# Fitting an antibody to a DUF6966 domain

How does an antibody grip a surface where oily side chains lie among acids and bases? This site on a DUF6966 domain-containing protein from Hyphomicrobiales combines such helical surfaces with a glycine-rich loop. A binder must cover nonpolar atoms while finding partners for any polar groups it takes away from water.

Target: MPLHPDILRFASALRELETHLCANDAPHWAHHIARCAASIEQSDYYGVERFLGLFGGMGSLNDLILHRNGQMLTTENDELRTLLTRSYEMADALRRERL

Starting antibody Fv: VH: QVQLQQSGPGLVKPSQTLSLTCGISGDSVTDKFAAWNWLRQSPSRGLEWLGRTSFNFRWTNDYAVSMKSRITINPDTSRNQFSLQLNSVTPEDTAVYYCARFPILFFLDSAKDRQVWGRGTLVTVSS VL: QSVLTQPPSASGTPGQRVTISCSGSSSNFGSGKLNWYQQVPGKPPKLLIYYNNKRASGVSDRFSGSKSGTSASLAISGLQSEDEADYYCEALDTSLKAAVFGGGTKLTVL

Computed backbone of the complex, before any changes:
């Protein structure tokens, strides 16, 4: 059976987020996102919970600010906020749908 | 609307444990969009963040490094509240203590992301 | 000593523009998350500005924030008598994994 369209959209959103993190000197976070995306692409629902689990504590993904040469980036952080919002809302919707 | 109600004794003897409780109405202590914080304020030390608890699949506690050896923040889901315990107090711990709801998912625009503070509780540490 | 540095006082007359400075270090200003609070005597602090320059809900557009390097400013335009209060800056310190505050600035409206 093919993957549900919502799962495909979420995996695509995570890969876009991963690419943005790689491009902006956040390889540790990009690695975590890649693991979540890989799980989702294999139809493993744990990828949804793994992604949502990256938020909450101090220093977690919600606290990430992108920098270059010690300077906070403006456009790249605006895009990060957009990508995080989209990915989070997709993940939260998938979690609620299973419940 | 979210509101916070603080309670606890206003006088604590040196070397004892300071205990305060913060009740929550209009939100849940398990709200994943919020962190539940304790802060304090005194003339000598100003405004200090002490720590927080937050829930996202599991509870996470974050404490100021200066406080880690003495502080515990506990959620209570059945009573919808969270508490502060500060061990081995000295007169330097005399302050107005605040509980506060701080949003933790700043990238999501939502009305529920507002900061809310308790009214404060003066705790005096004295013999 | 507070982790973030603010002048202890500031003053202005009604209608003027006043700025309040805040300075820190790379471990706290490098996080890019600077907040400003207003505190009226007898009340808890109230969030004015978050994420360097964004106004909290219900805050007048007379308040604005800016941040550059390890320095930040809160500006209050069209100063009014009700602006008389204490003002605090706050940042996330990534080394301490903690919120850190300035010592506060007492604003007097003459």
């Amino acid at each position: 059976m093919p993957l549900h369209p919502d799962i495909l959209r979420f995996a695509s959103a995570l890969r876009e987020l991963e690419t943005h993190l790689c491009a902006n000197d956040a390889p540790h976070w990009a690695h975590h996102i890649a693991r979540c995306a890989a799980s989702i692409e294999q139809s493993d629902y744990y990828g949804v919970e793994r992604f949502l689990g990256l938020f909450g504590g101090m220093g977690s993904l919600n606290d990430l600010i992108l920098h270059r040469n010690g300077q906070m980036l403006t456009t790249e952080n605006d895009e990060l906020r957009t990508l995080l919002t989209r990915s989070y809302e997709m993940a939260d919707a998938l979690r609620r749908e299973r419940l | 609307q979210v509101q916070l109600q603080q309670s606890g004794p206003g006088l604590v003897k040196p070397s004892q444990t300071l205990s305060l409780t913060c009740g929550i109405s209009g939100d849940s202590v398990t709200d994943k969009f919020a962190a539940w914080n304790w802060l304090r304020q005194s003339p000598s030390r100003g405004l200090e963040w002490l720590g927080r608890t937050s829930f996202n699949f599991r509870w996470t506690n974050d404490y100021a490094v200066s406080m880690k050896s003495r502080i515990t923040i506990n959620p209570d889901t059945s009573r919808n509240q969270f508490s502060l315990q500060l061990n081995s107090v000295t007169p330097e711990d005399t302050a107005v203590y605040y509980c506060a709801r701080f949003p933790i998912l700043f990238f999501l625009d939502s009305a529920k992301d507002r900061q809310v503070w308790g009214r404060g509780t003066l705790v005096t540490v004295s013999s | 000593q507070s982790v973030l540095t603010q002048p202890p006082s500031a003053s202005g007359t009604p209608g003027q523009r006043v700025t309040i400075s805040c300075s820190g270090s790379s471990s706290n200003f490098g996080s890019g998350k600077l907040n400003w609070y207003q505190q009226v005597p007898g009340k808890p602090p109230k969030l004015l500005i978050y994420y360097n320059n964004k106004r909290a809900s219900g805050v007048s557009d007379r308040f604005s924030g800016s941040k550059s390097g390890t320095s930040a400013s809160l500006a209050i335009s069209g100063l009014q008598s009700e602006d008389e209060a204490d003002y605090y800056c706050e940042a996330l310190d990534t080394s301490l994994k903690a919120a850190v505050f300035g010592g506060g600035t007492k604003l007097t409206v003459l």

All structures and outcomes here are a model's predictions, plausible but untested by experiment. Numbering is sequential along each chain rather than following an antibody scheme. Antibody residues are marked heavy or light, and unmarked residues are the target's. Each round makes substitutions in the template, the best design so far, and is judged against it.

## The heavy loops and their neighbours

What happens with heavy K32S/D113Y?

The antibody is predicted to bind more tightly, and this becomes the template. Heavy K32, in CDR-H1, forms a salt bridge with D92 but sits near the positive R95. Serine hydrogen-bonds to both, lies against Y88 and makes a backbone hydrogen bond to it. In CDR-H3, heavy D113 has no steady partner, whereas tyrosine rests on T85 and hydrogen-bonds to E89. Heavy F33 also settles against E89 and D92. Relief of repulsion and added contact may both help, but their shares cannot be separated.

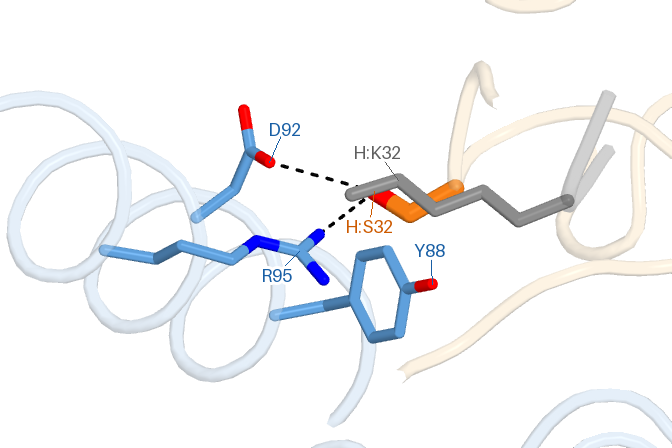
Heavy K32S beside Y88, D92 and R95, with the old side chain gray, the new one orange and target residues blue. In every panel, a dashed line is a polar contact in that particular model; only those that persist from model to model count as bonds in the text.

How does heavy L105I/Y113A compare?

It is less likely to bind, by the model, so the template stands. Heavy L105, in CDR-H3, touches N62, L84 and Y88; isoleucine, which branches closer to the backbone, meets F55 instead. Alanine gives up the tyrosine's hold on T85 and E89. Either loss could account for the decline.

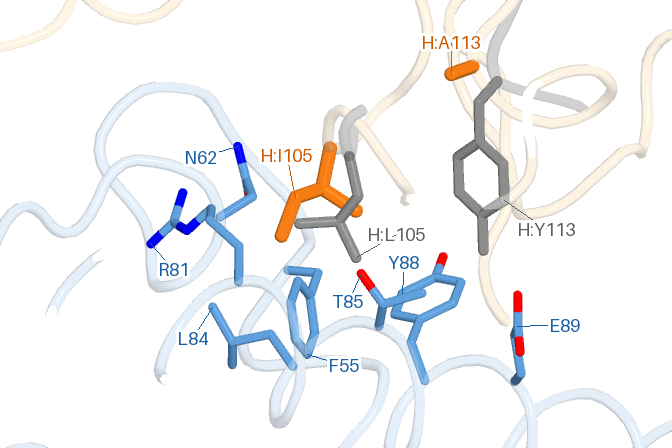
Heavy L105I/Y113A with F55, N62, L84, T85, Y88 and E89.

What follows from heavy R52I/F57N with light S31E?

Predicted binding weakens, and none is kept. In CDR-H2, isoleucine retains heavy R52's contact with M58 but cannot supply its hydrogen bond to the G56 backbone. Heavy F57 lies across E49, L52 and R95, while the smaller, polar asparagine only grazes E49 and R95. Light E31, in CDR-L1, adds little contact. The heavy-chain losses seem the likelier cause.

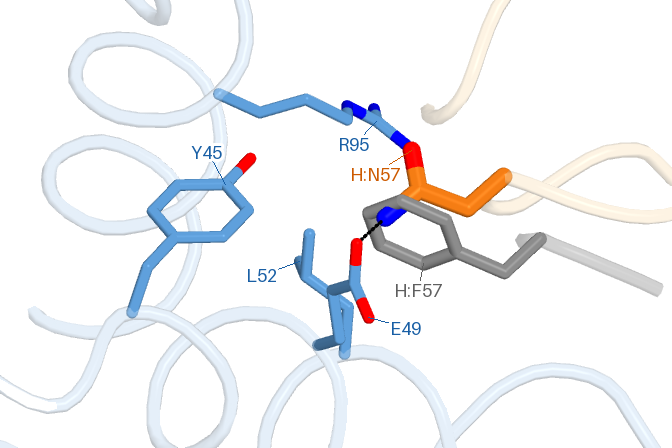
Heavy F57N with Y45, E49, L52 and R95.

## CDR-H3 and the surface around N62

What does heavy L105P/F107W do?

The model rates this pair less likely to bind, and the template is unchanged. Proline loses the leucine's contacts with N62, L84 and Y88. Where heavy F107 rests on T85, tryptophan hydrogen-bonds to it and spreads over N62, R81 and L84. The larger ring appears to take over some of the leucine's work, though not enough. A salt bridge from light K54 to D78 also disappears.

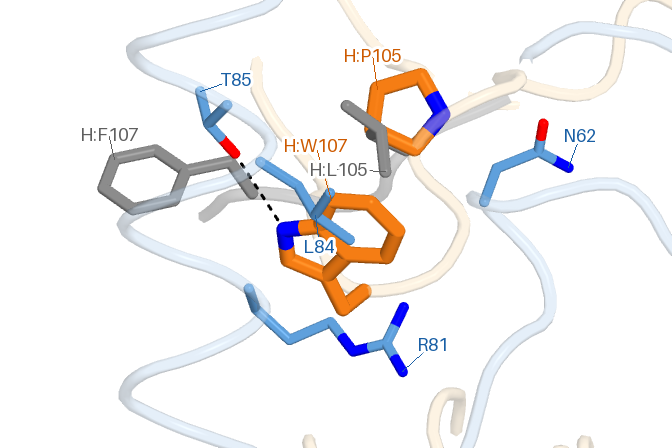
Heavy L105P/F107W with N62, R81, L84 and T85, the old binder laid onto the new pose.

How do heavy S54N/L105Y and light G32N fare together?

They are predicted to bind far more weakly and are set aside. Tyrosine at heavy 105 keeps N62 but loses L84 and Y88, and heavy S32 loses its hydrogen bonds to Y88, D92 and R95. Heavy N54 preserves the serine's bond to the G56 backbone, while light N32 gains contact with H67. A bulky, polar-tipped tyrosine may be disturbing the fit, although this round does not isolate it.

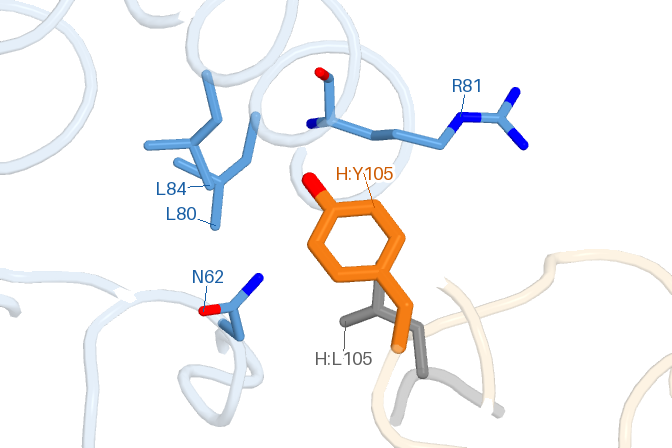
Heavy L105Y with N62, L80, R81 and L84, the old binder laid onto the new pose.

And heavy I104F alone?

Binding becomes less likely, by the model, so isoleucine stays. Heavy I104 leans on Y88; phenylalanine lies against G56 and N62 instead, and neighbouring heavy L105 loses N62. The ring seems to compete with its neighbour for the same surface.

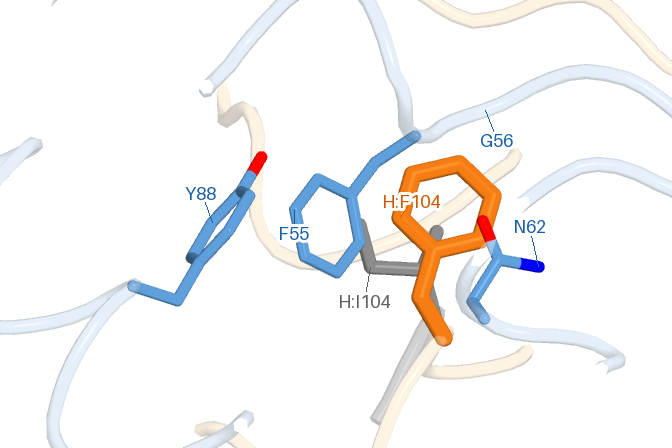
Heavy I104F with F55, G56, N62 and Y88.

## The flanking light loops and CDR-H2

What is the effect of light K33Y?

Tighter binding is predicted, and the tyrosine joins the template. The CDR-L1 lysine forms a salt bridge with D63 and touches I65. Tyrosine gives up the bridge but covers both I65 and M72. Burying this nonpolar patch is probably worth more than the charge pair, whose partners can be well satisfied by water.

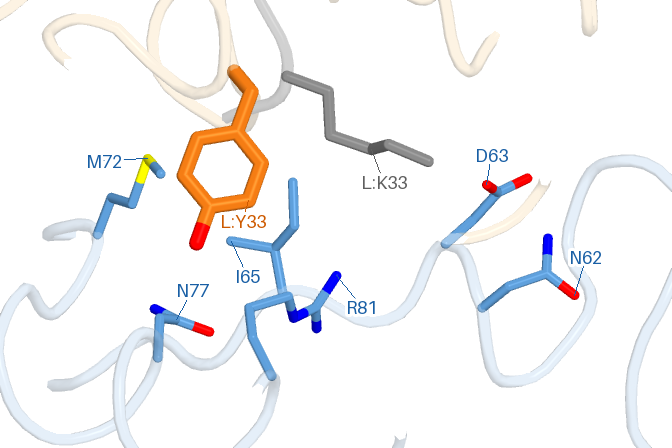
Light K33Y with D63, I65, M72, N77 and R81.

What comes of heavy F57L/F106Y with light G32N?

This design is more likely to bind, by the model, and all three substitutions are carried forward. Leucine at heavy 57 keeps the contacts with E49 and L52, which asparagine did not, while letting go of R95. Heavy Y106 brushes T85, where phenylalanine had no steady contact, and light N32 only skims I65 and M72, as glycine did. Heavy I104 gains N62. These small shifts do not clearly explain the improvement.

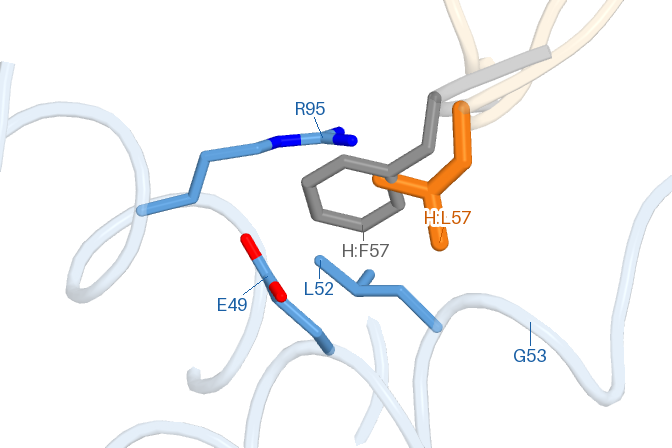
Heavy F57L with E49, L52, G53 and R95.

Where does heavy S54N/K112H leave the design?

Predicted binding is about the same, and the template is retained. Heavy S54 only grazes G56 and G57, while asparagine sits more fully against G56. Histidine loses heavy K112's salt bridge to E89, and heavy S32 regains a hydrogen bond to D92. The gains and the loss may cancel, or each may matter little.

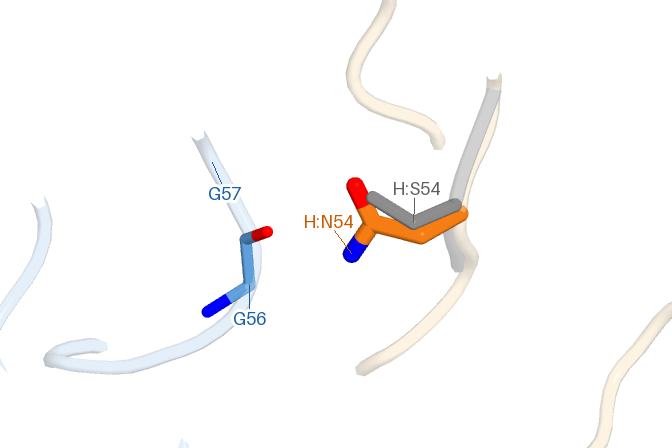
Heavy S54N with G56 and G57.

What about heavy T60S with light Y33L/Y51D?

The combination is expected to bind more weakly and is dropped. Serine, lacking threonine's methyl group, loosens contact with G57. Light L33 still covers I65, M72 and R81 but cannot make the hydrogen bond that the template's tyrosine now offers the N77 backbone. In CDR-L2, aspartate turns light Y51's packing against R81 into a salt bridge, yet sits near the negative D78. Repulsion may offset that bridge, though any of the three substitutions could contribute.

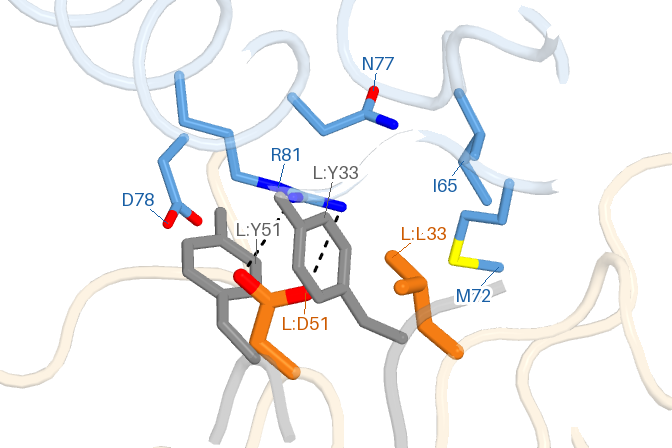
Light Y33L/Y51D with I65, M72, N77, D78 and R81.

How does light Y51V perform on its own?

The model finds it about as likely to bind, so the template keeps tyrosine. Valine also rests against R81, suggesting that a smaller nonpolar side chain suffices here.

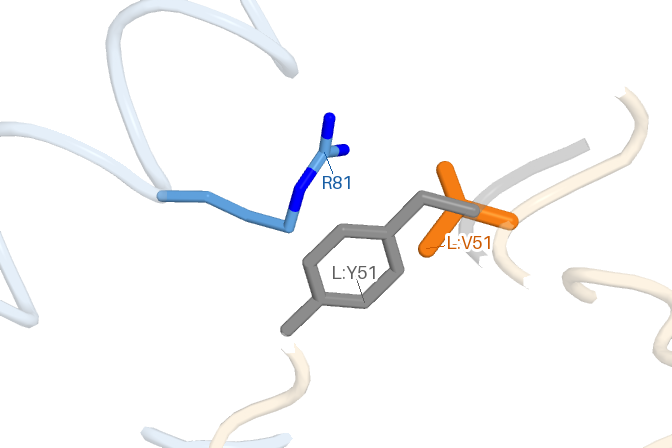
Light Y51V with R81.

## The surfaces around Y88 and I65

What results from heavy F33L with light Y33V/L92Y?

The design is far less likely to bind, by the model, and is not adopted. Heavy F33 spans Y88, E89 and D92, but leucine reaches only Y88. Valine at light 33 has no steady contact, abandoning I65, M72, N77 and R81. In CDR-L3, light Y92 keeps the leucine's contact with M58 and hydrogen-bonds to D63, while heavy R52 loses its bond to G56. Shrinking two well-placed aromatic side chains is a plausible cause.

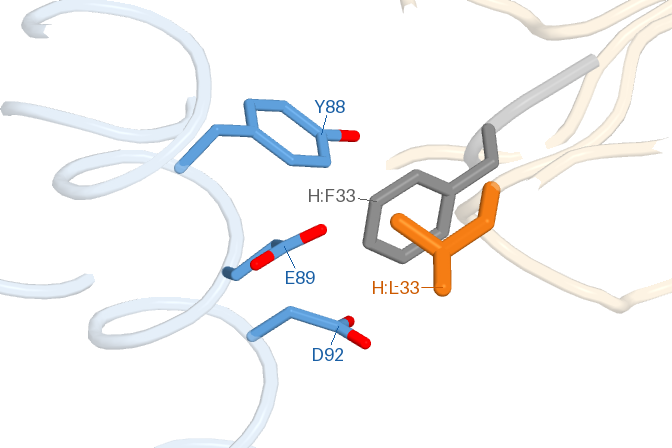
Heavy F33L with Y88, E89 and D92.

How does the antibody respond to heavy L105R with light S31P?

Much weaker binding is predicted, leaving the template in place. Heavy L105 now nestles among F55, N62, L84 and Y88, whereas arginine only brushes N62 and D63. Light P31 keeps the serine's contact with H67 and adds a backbone hydrogen bond. Suspicion therefore falls on arginine, whose charge would be costly to bury in a largely nonpolar hollow.

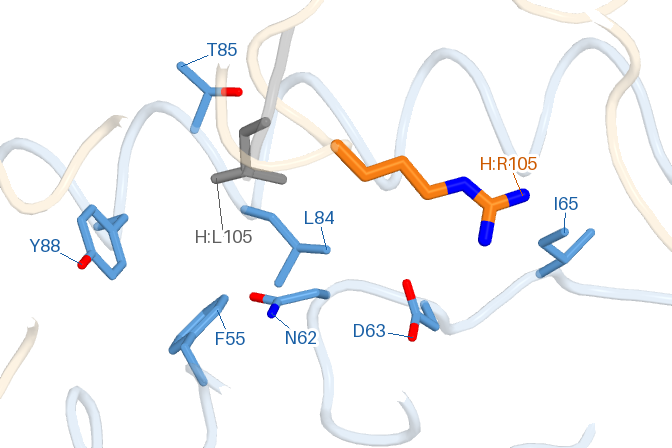
Heavy L105R with F55, N62, D63, L84 and Y88.

What does heavy L105P do by itself?

It makes the antibody far less likely to bind, by the model, and leucine stays. Proline scarcely reaches N62 and leaves F55, L84 and Y88, while heavy I104 also loses Y88. Its short ring probably underfills the hollow and may constrain the loop. The milder decline alongside heavy F107W fits partial compensation by tryptophan, although the templates differ.

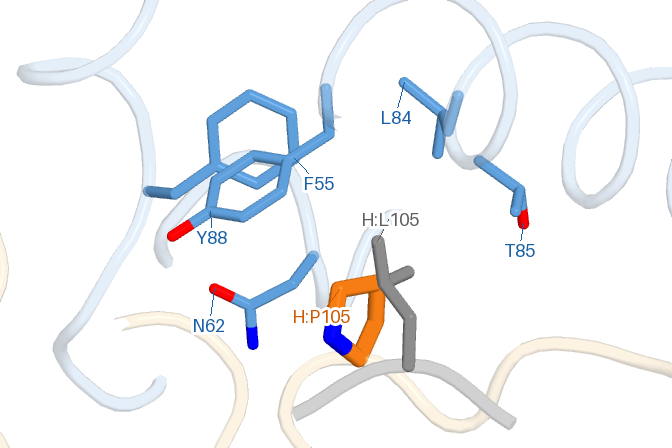
Heavy L105P with F55, N62, L84, T85 and Y88.

What happens when heavy L105F accompanies light Y33K?

The pair is predicted to bind more weakly, and neither is kept. Phenylalanine retains F55, N62 and Y88 but trades L84 for T85. Lysine restores the D63 salt bridge, loses the tyrosine's contacts and brings positive charge near R81. Since lysine was already the poorer choice at light 33, the phenylalanine's own effect is uncertain.

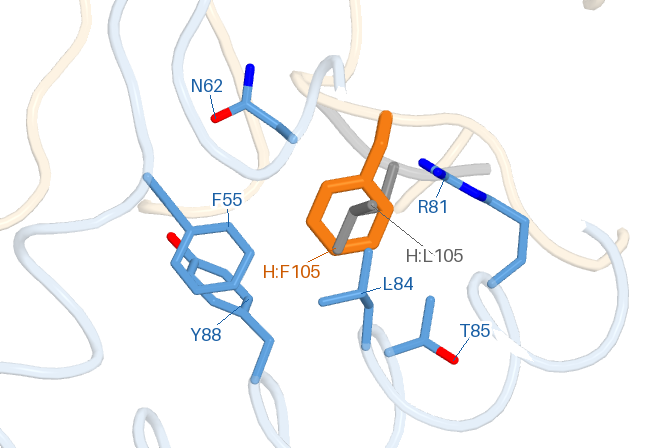
Heavy L105F with F55, N62, L84, T85 and Y88.

## The whole interface

The best design carries heavy K32S/F57L/F106Y/D113Y and light G32N/K33Y. It is predicted to bind far more tightly than the start, with a confidently modelled interface.

Final sequence: VH: QVQLQQSGPGLVKPSQTLSLTCGISGDSVTDSFAAWNWLRQSPSRGLEWLGRTSFNLRWTNDYAVSMKSRITINPDTSRNQFSLQLNSVTPEDTAVYYCARFPILYFLDSAKYRQVWGRGTLVTVSS VL: QSVLTQPPSASGTPGQRVTISCSGSSSNFGSNYLNWYQQVPGKPPKLLIYYNNKRASGVSDRFSGSKSGTSASLAISGLQSEDEADYYCEALDTSLKAAVFGGGTKLTVL

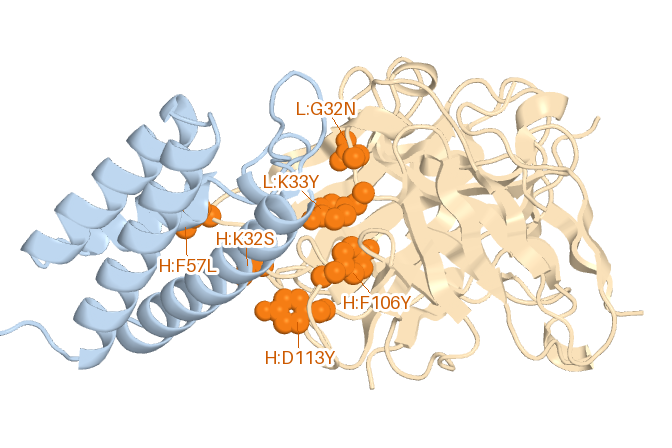
The final complex, with the target pale blue, the binder pale orange and side chains that differ from the start as orange spheres.

The predictions favor leucine at heavy 105, among F55, N62, L84 and Y88, with isoleucine beside it at heavy 104. Every design replacing that leucine fares worse, though only proline is tested alone. They also favor tyrosine at light 33, covering I65 and M72 and bonding to the N77 backbone.

On evidence from combined substitutions, the helix from T85 to R95 suits a small polar residue at heavy 32 and aromatics at heavy 33 and 113. Likewise, the G56 backbone suits a hydrogen-bond donor at heavy 52, and L52 a nonpolar partner at heavy 57. Light 51 tolerates tyrosine or valine.

The predictions argue against proline, and probably arginine or tyrosine, at heavy 105, phenylalanine at heavy 104, and short side chains at light 33. They also suggest caution with any salt bridge that places a charge beside another of the same sign.